Designing a minibinder against a bacterial HIT domain protein

The target is a HIT domain-containing protein from Pseudomonadota. Its site is a largely hydrophobic stretch of helix, bordered by loops and charged residues.

Target sequence: MTEYHLDERLARDSDLVTKIGLCELRLMKDGRWPWLVLIPQRGGISEVFELTPLDQTMLTFETALVGEALKRATGATKINVAAIGNIVRQLHVHVIARNEGDPNWPGPVWGFGSAEIRDDEERASLAAKLVEALKS

Starting binder, 74 residues: PSEEEKRILKYIKDELKELKSNMGDIYDVLSDGDDPKAERRIKRAEYPIKKYLVEYFIKKYKLNPDYYDYFMNL

Predicted structure:
Amino acid sequence: MTEYHLDERLARDSDLVTKIGLCELRLMKDGRWPWLVLIPQRGGISEVFELTPLDQTMLTFETALVGEALKRATGATKINVAAIGNIVRQLHVHVIARNEGDPNWPGPVWGFGSAEIRDDEERASLAAKLVEALKS
Amino acid sequence: PSEEEKRILKYIKDELKELKSNMGDIYDVLSDGDDPKAERRIKRAEYPIKKYLVEYFIKKYKLNPDYYDYFMNL
Repeated sequence: MTEYHLDERLARDSDLVTKIGLCELRLMKDGRWPWLVLIPQRGGISEVFELTPLDQTMLTFETALVGEALKRATGATKINVAAIGNIVRQLHVHVIARNEGDPNWPGPVWGFGSAEIRDDEERASLAAKLVEALKS
Repeated sequence: PSEEEKRILKYIKDELKELKSNMGDIYDVLSDGDDPKAERRIKRAEYPIKKYLVEYFIKKYKLNPDYYDYFMNL
């Protein structure tokens, strides 16, 4: 059994928003889109199928909860959900608010341009808004 | 029950306990306490997940089908 440790690149590039049940929820510092990641708090997991059946179910449920809250908080046209992981191998699920006319619309966020860091106060404000939206 | 079956039964009980704990944590995220709407949402999600897990484990470990009622009533 491997102890859970958040990958240093995820820790560097995001802020903790809250812990849910299985997952911790983080807000990416790249401010081009409202961009969340969910990380199952299990050590040594890189693939969804390495999770127990319980954890697979919880990951899906928590992704849906977060996606709904994000759409409500941002007024997004669409929520994008994906797990890539070619570089950061620790299992993490992206949940991203997309609007018509946002950067690279209608293309995906990956491979487009360079990160534009949202300032500290704006990130904190958005994180607080998301916590409140989870309650609604 | 064999020692192996006892280990399997304990594993399943622990998983169901964890499900309940996770659902409690999620309730706390969805509410500030005393929130019947959030409580109903959690209960509506928990029951089908529990049912799926119990059915899955009984099939996977080839347990006596009578264990379904036992686990669902924990």

The binder meets this site mainly through helices 1 and 2. Every structure and binding outcome here is computed, not measured.

1. With leucine 19 to arginine and methionine 23 to leucine, the binder is predicted to bind far less avidly than the starting design, which remains the working design. Leu19 originally rests on target Leu54, and Met23 on target Met58 and Phe61, but the variant has no reliable placement. A charge on this greasy surface may be the trouble, though either replacement could be responsible.

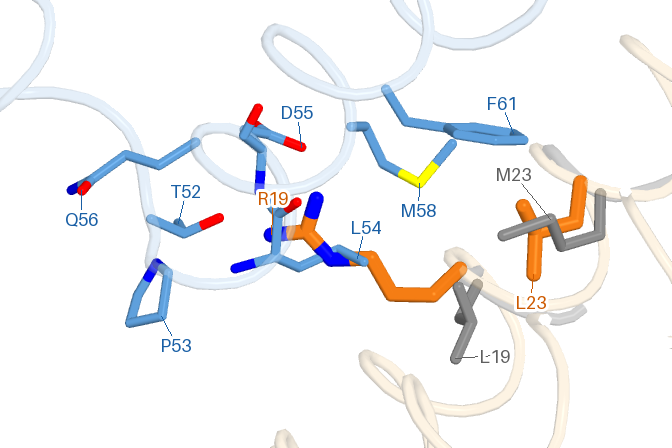
Leucine 19 to arginine and methionine 23 to leucine, laid onto the earlier pose near target Leu54, Met58 and Phe61, with old side chains gray, new ones orange and target residues blue. Here and below, any dashes link polar atoms that lie close in one sampled model; a bond that most other predictions lack is treated as absent in the text.

2. Think of glutamate 15 to glutamine as roughly neutral for predicted binding. Both side chains only graze target Thr52 and Leu54, so the charge probably matters little. A backbone hydrogen bond appears between binder Leu30 and target Ser136, without evident benefit. Glu15 stays.

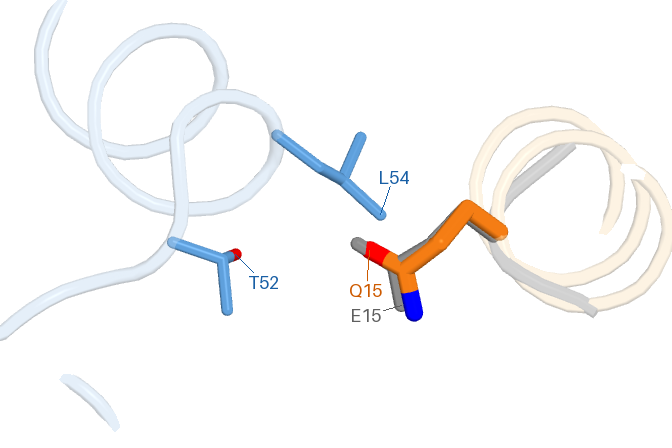
Glutamate 15 to glutamine, beside target Thr52 and Leu54.

3. For alanine 45 to leucine, computed affinity is lower than the working design's. Leucine still lies against target Phe61, but binder Met23 loses that ring and binder Ile26 loses target Glu62. The extra bulk probably props helix 1 away from the surface, and Ala45 is kept.

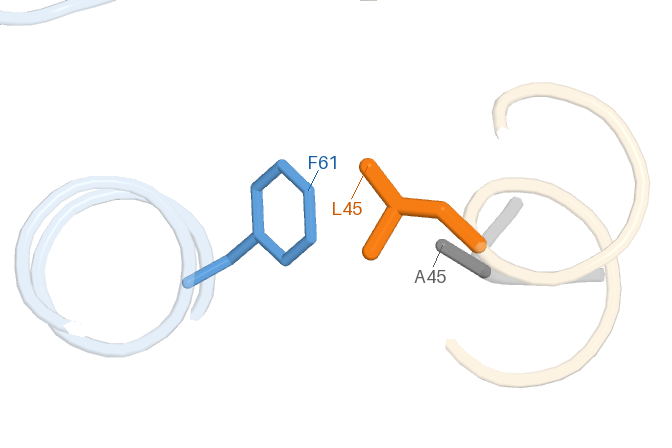
Alanine 45 to leucine, beside target Phe61.

4. Changing valine 29 to tryptophan sharply reduces predicted affinity. Valine nestles against target Ile20 and Leu134, whereas the tryptophan variant cannot be placed with confidence. The large indole presumably lacks room there, so Val29 stays.

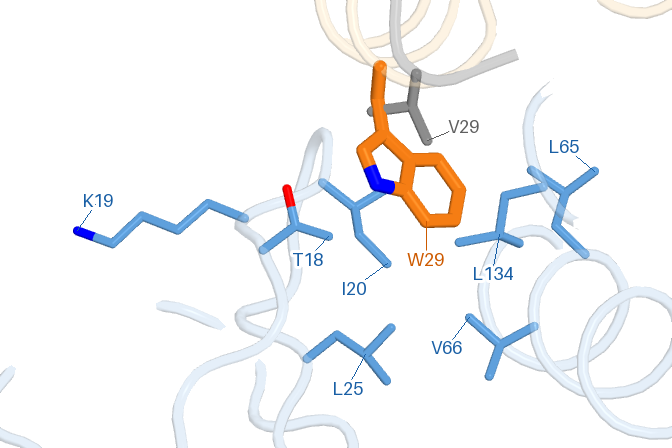
Valine 29 to tryptophan, near target Ile20, Leu65 and Leu134.

5. The binder with valine 29 to tyrosine and leucine 30 to isoleucine is expected to bind much less avidly. Leu30 only brushes target Leu65, Leu134 and Lys135 beforehand, and no dependable complex emerges afterward. Another ring at 29 fits the crowding explanation, but Ile30 may contribute. Neither is kept.

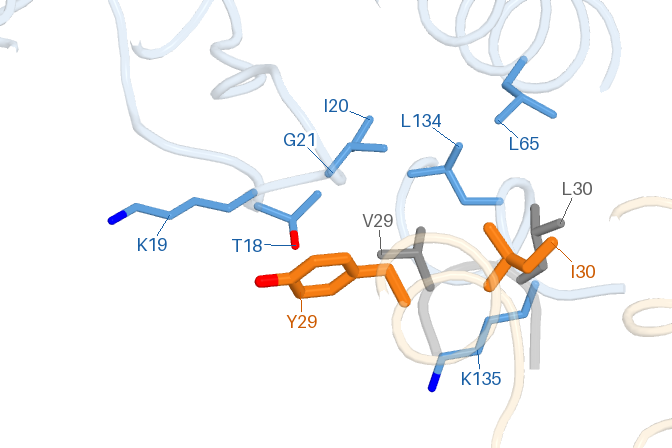
Valine 29 to tyrosine and leucine 30 to isoleucine, near target Ile20, Leu65, Leu134 and Lys135.

6. Consider arginine 41 to lysine an even trade in modelled binding. Lysine keeps the positive charge and the salt bridge to target Glu68, which likely explains the tie. Meanwhile, binder Tyr52 takes over from Ile49 against target Thr57. Arg41 stays.

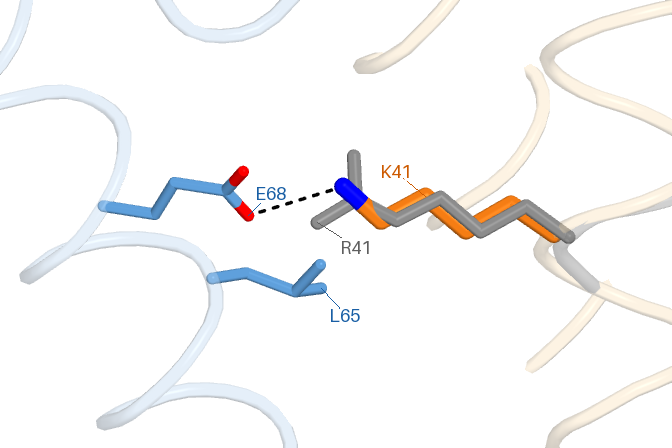
Arginine 41 to lysine, near target Leu65 and Glu68.

7. With asparagine 22 to valine and phenylalanine 57 to tyrosine, predicted affinity is higher, and this becomes the working design. Asn22 hardly reaches target Gly21 and Met58, while valine packs against both, as suits a nonpolar side chain. Tyr57 brushes target Pro53, where phenylalanine has no lasting contact. Binder Glu18 also stops sitting close to the like-charged target Asp55. The trial cannot divide the credit between the replacements.

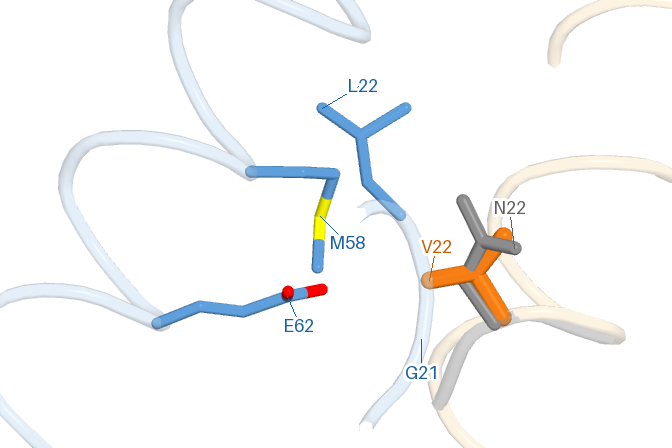
Asparagine 22 to valine, near target Gly21, Leu22, Met58 and Glu62.

8. Replacing aspartate 28 with asparagine leaves computed affinity about the same. Neither residue holds a contact with the target, so removing the charge probably changes little at the interface. Asp28 stays.

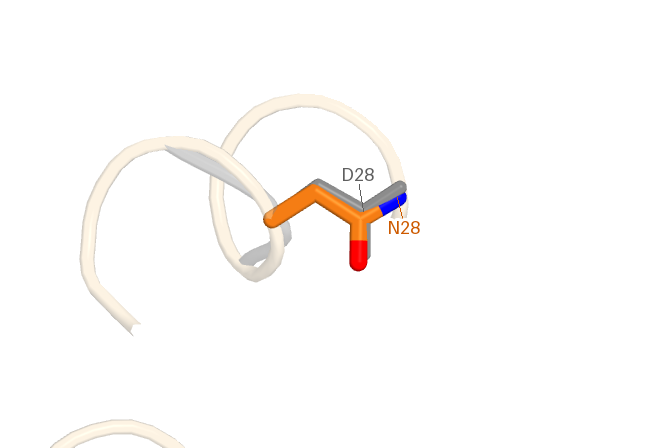
Aspartate 28 to asparagine, with no target residue close enough to draw.

9. With alanine 38 to threonine, the binder is predicted to bind about as avidly as the working design. Neither side chain engages the target steadily. Binder Leu30 settles against target Leu134, with no apparent payoff, and Ala38 remains.

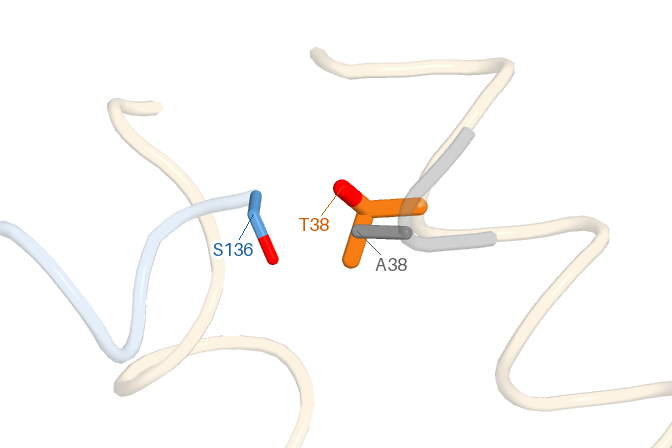
Alanine 38 to threonine, near target Ser136.

10. Think of alanine 38 to leucine plus arginine 41 to tyrosine as a major downgrade to predicted binding. Ala38 has no steady target contact to lose, but tyrosine cannot reproduce Arg41's salt bridge with target Glu68. The variant has no trustworthy pose to explain the drop, though the added bulk at either position is a suspect. Both are dropped.

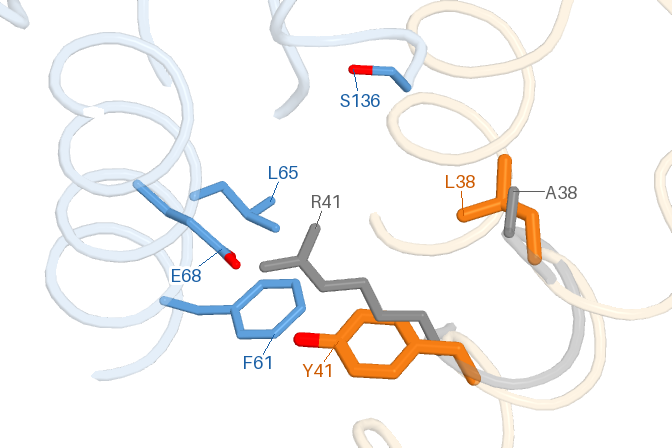
Alanine 38 to leucine and arginine 41 to tyrosine, near target Phe61, Leu65, Glu68 and Ser136.

11. For leucine 19 to tyrosine, modelled affinity is far lower. Leucine packs against target Leu54, while the tyrosine variant finds no convincing placement. This time position 19 changes alone. Together with trial 1, that suggests a snug nonpolar spot that takes larger, more polar side chains poorly. Leu19 stays.

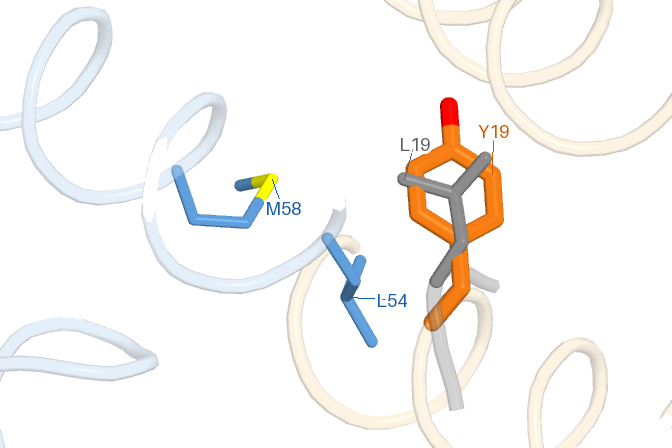
Leucine 19 to tyrosine, near target Leu54 and Met58.

12. The leucine 53 to alanine replacement greatly reduces predicted affinity. Binder Leu53 covers target Pro53 and Leu54, but alanine only skims Leu54. Binder Glu18 also loses its packing on target Leu54, and Val22 its packing on target Met58. Leu53 therefore seems to brace helix 1's contacts as well as making its own, and it is retained.

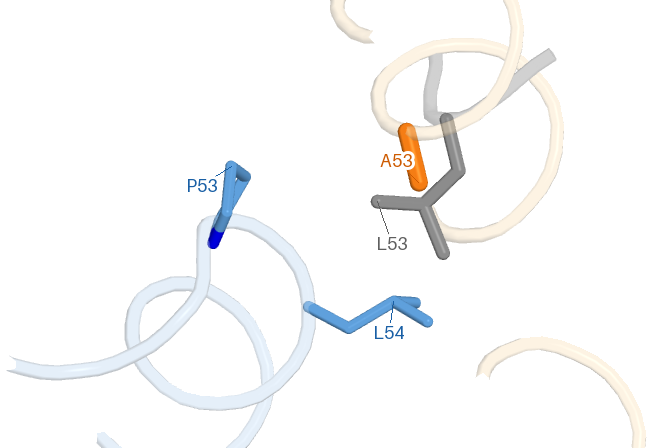
Leucine 53 to alanine, beside target Pro53 and Leu54.

13. The binder with tyrosine 52 to aspartate is expected to bind about as avidly as the working design. Tyrosine makes only a glancing contact with target Thr57 here, and aspartate makes no steady one. There is apparently little to lose, and Tyr52 stays.

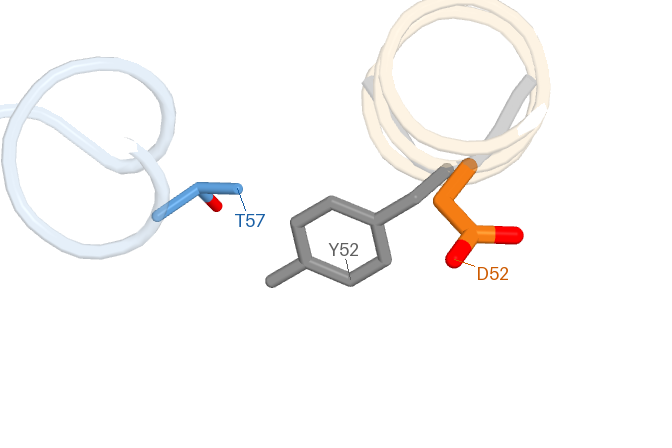
Tyrosine 52 to aspartate, near target Thr57.

14. Count valine 22 to leucine as an upgrade to predicted binding, and it enters the working design. The partners are still target Gly21 and Met58. Leucine's longer reach may fill the space beside the tiny glycine better, and it also favors a helix more than β-branched valine does.

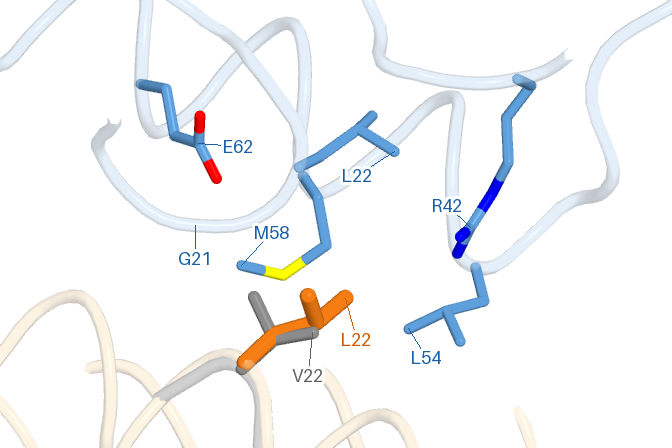
Valine 22 to leucine, near target Gly21, Leu54 and Met58.

15. With isoleucine 49 to serine and tyrosine 56 to isoleucine, computed affinity is much lower. Ile49 lightly touches target Thr57 and Met58, and serine keeps only the touch on Thr57. Ile56 still packs against target Pro53, as tyrosine does. These modest contact changes hardly explain the drop. Losing ring-on-proline packing or support between the binder's helices could matter, but neither replacement is tested alone. Both are discarded.

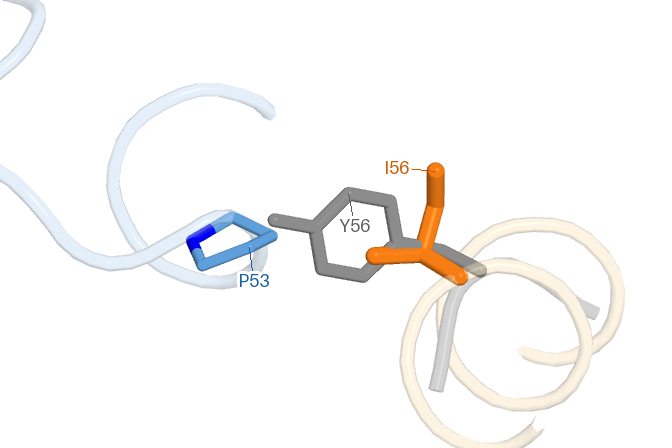
Tyrosine 56 to isoleucine, beside target Pro53.

16. Changing alanine 38 to valine is about neutral for predicted affinity. Alanine's faint contact with target Ser136 disappears, while binder Leu30 gains packing on target Leu134. As with threonine, this peripheral position seems to tolerate a small branched side chain. Ala38 stays.

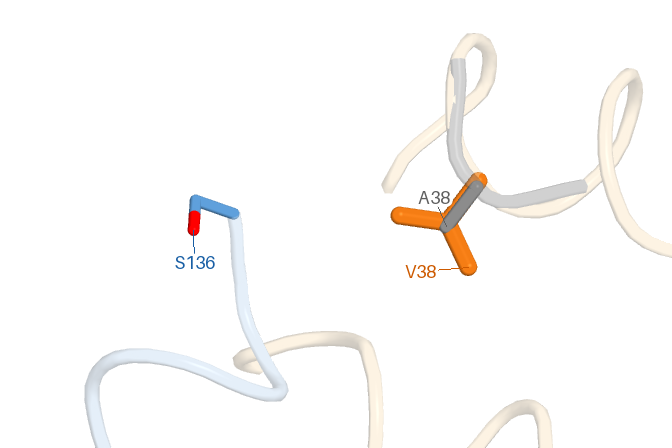
Alanine 38 to valine, near target Ser136.

17. With proline 48 to glycine, the binder is predicted to bind more avidly, and the replacement joins the working design. Neither residue has a steady target contact, so contacts do not explain the gain. Proline lacks the backbone NH for helical hydrogen bonding, and removing it may relax helix 2, even though glycine is itself a poor helix former.

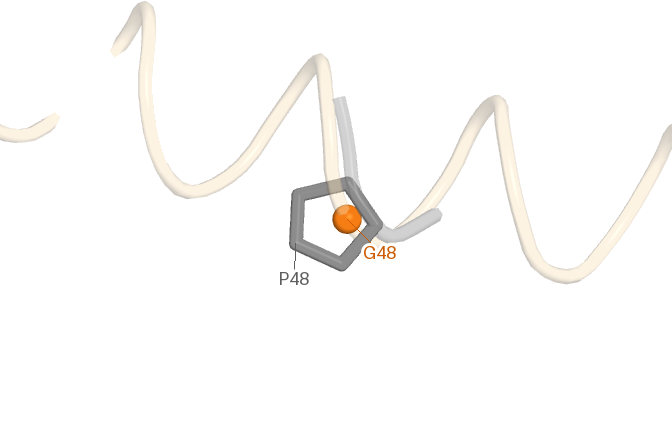
Proline 48 to glycine, with no target residue close enough to draw.

18. Think of arginine 41 to isoleucine as roughly neutral for modelled binding. The salt bridge to target Glu68 goes, and isoleucine merely grazes target Ser136. That serine gains a backbone hydrogen bond with binder Leu30, a hydrogen bond with Asp35 and packing from Lys37. These may compensate, or the bridge may be worth little. Either way, its loss alone seems unlikely to explain trial 10. Arg41 stays.

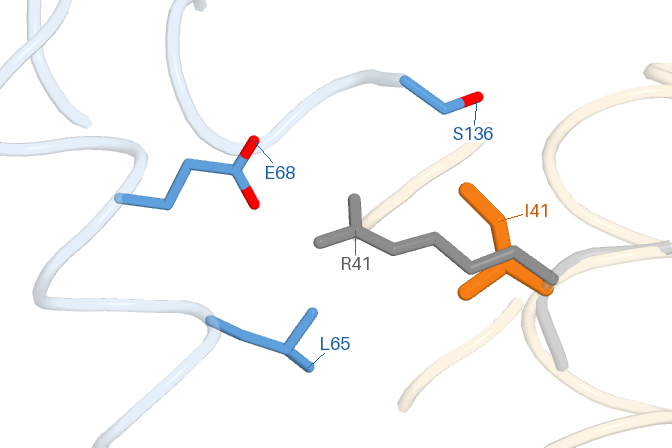
Arginine 41 to isoleucine, near target Leu65, Glu68 and Ser136.

The best design overall comes from trial 17 and differs from the start by Leu22, Gly48 and Tyr57. Its predicted binding is far better than the starting design's, and its interface is modelled with confidence.

Final sequence: PSEEEKRILKYIKDELKELKSLMGDIYDVLSDGDDPKAERRIKRAEYGIKKYLVEYYIKKYKLNPDYYDYFMNL

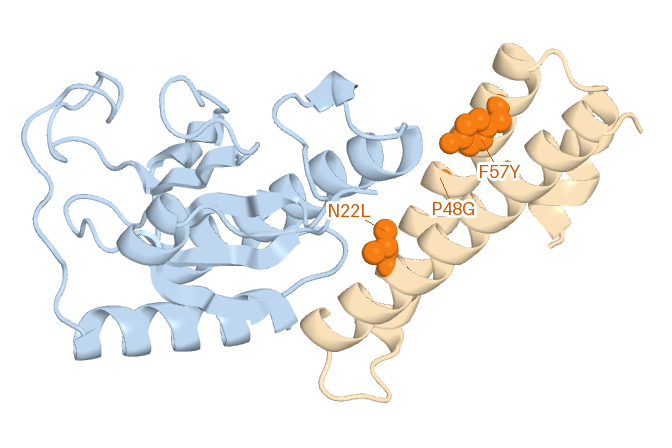
The final complex, with the target pale blue, the binder pale orange and side chains that differ from the start as orange spheres.

For this target, the predictions favor closely fitted nonpolar side chains. Keep binder Leu19 on target Leu54 and binder Leu53 on target Pro53 and Leu54, and use leucine at 22 against target Gly21 and Met58. A compact Val29 suits target Ile20 and Leu134, and a small Ala45 appears to leave room for binder Met23 and Ile26 around target Phe61. Binder Tyr56 and Tyr57 both cover target Pro53 in the final model, though their individual value is unresolved. At 48, glycine is favored over proline.

At the rim, binder Glu18, Asp32 and Arg41 form salt bridges with target Arg42, Lys135 and Glu68, respectively. Only the last is tested, and it appears replaceable. Binder positions 15, 28 and 52 tolerate the changes tried, and 38 accepts threonine or valine.

The predictions argue against tyrosine at 19, large rings at 29, leucine at 45 and alanine at 53. They also disfavor Arg19 with Leu23, Leu38 with Tyr41, and Ser49 with Ile56, without showing which member of each pair does the harm.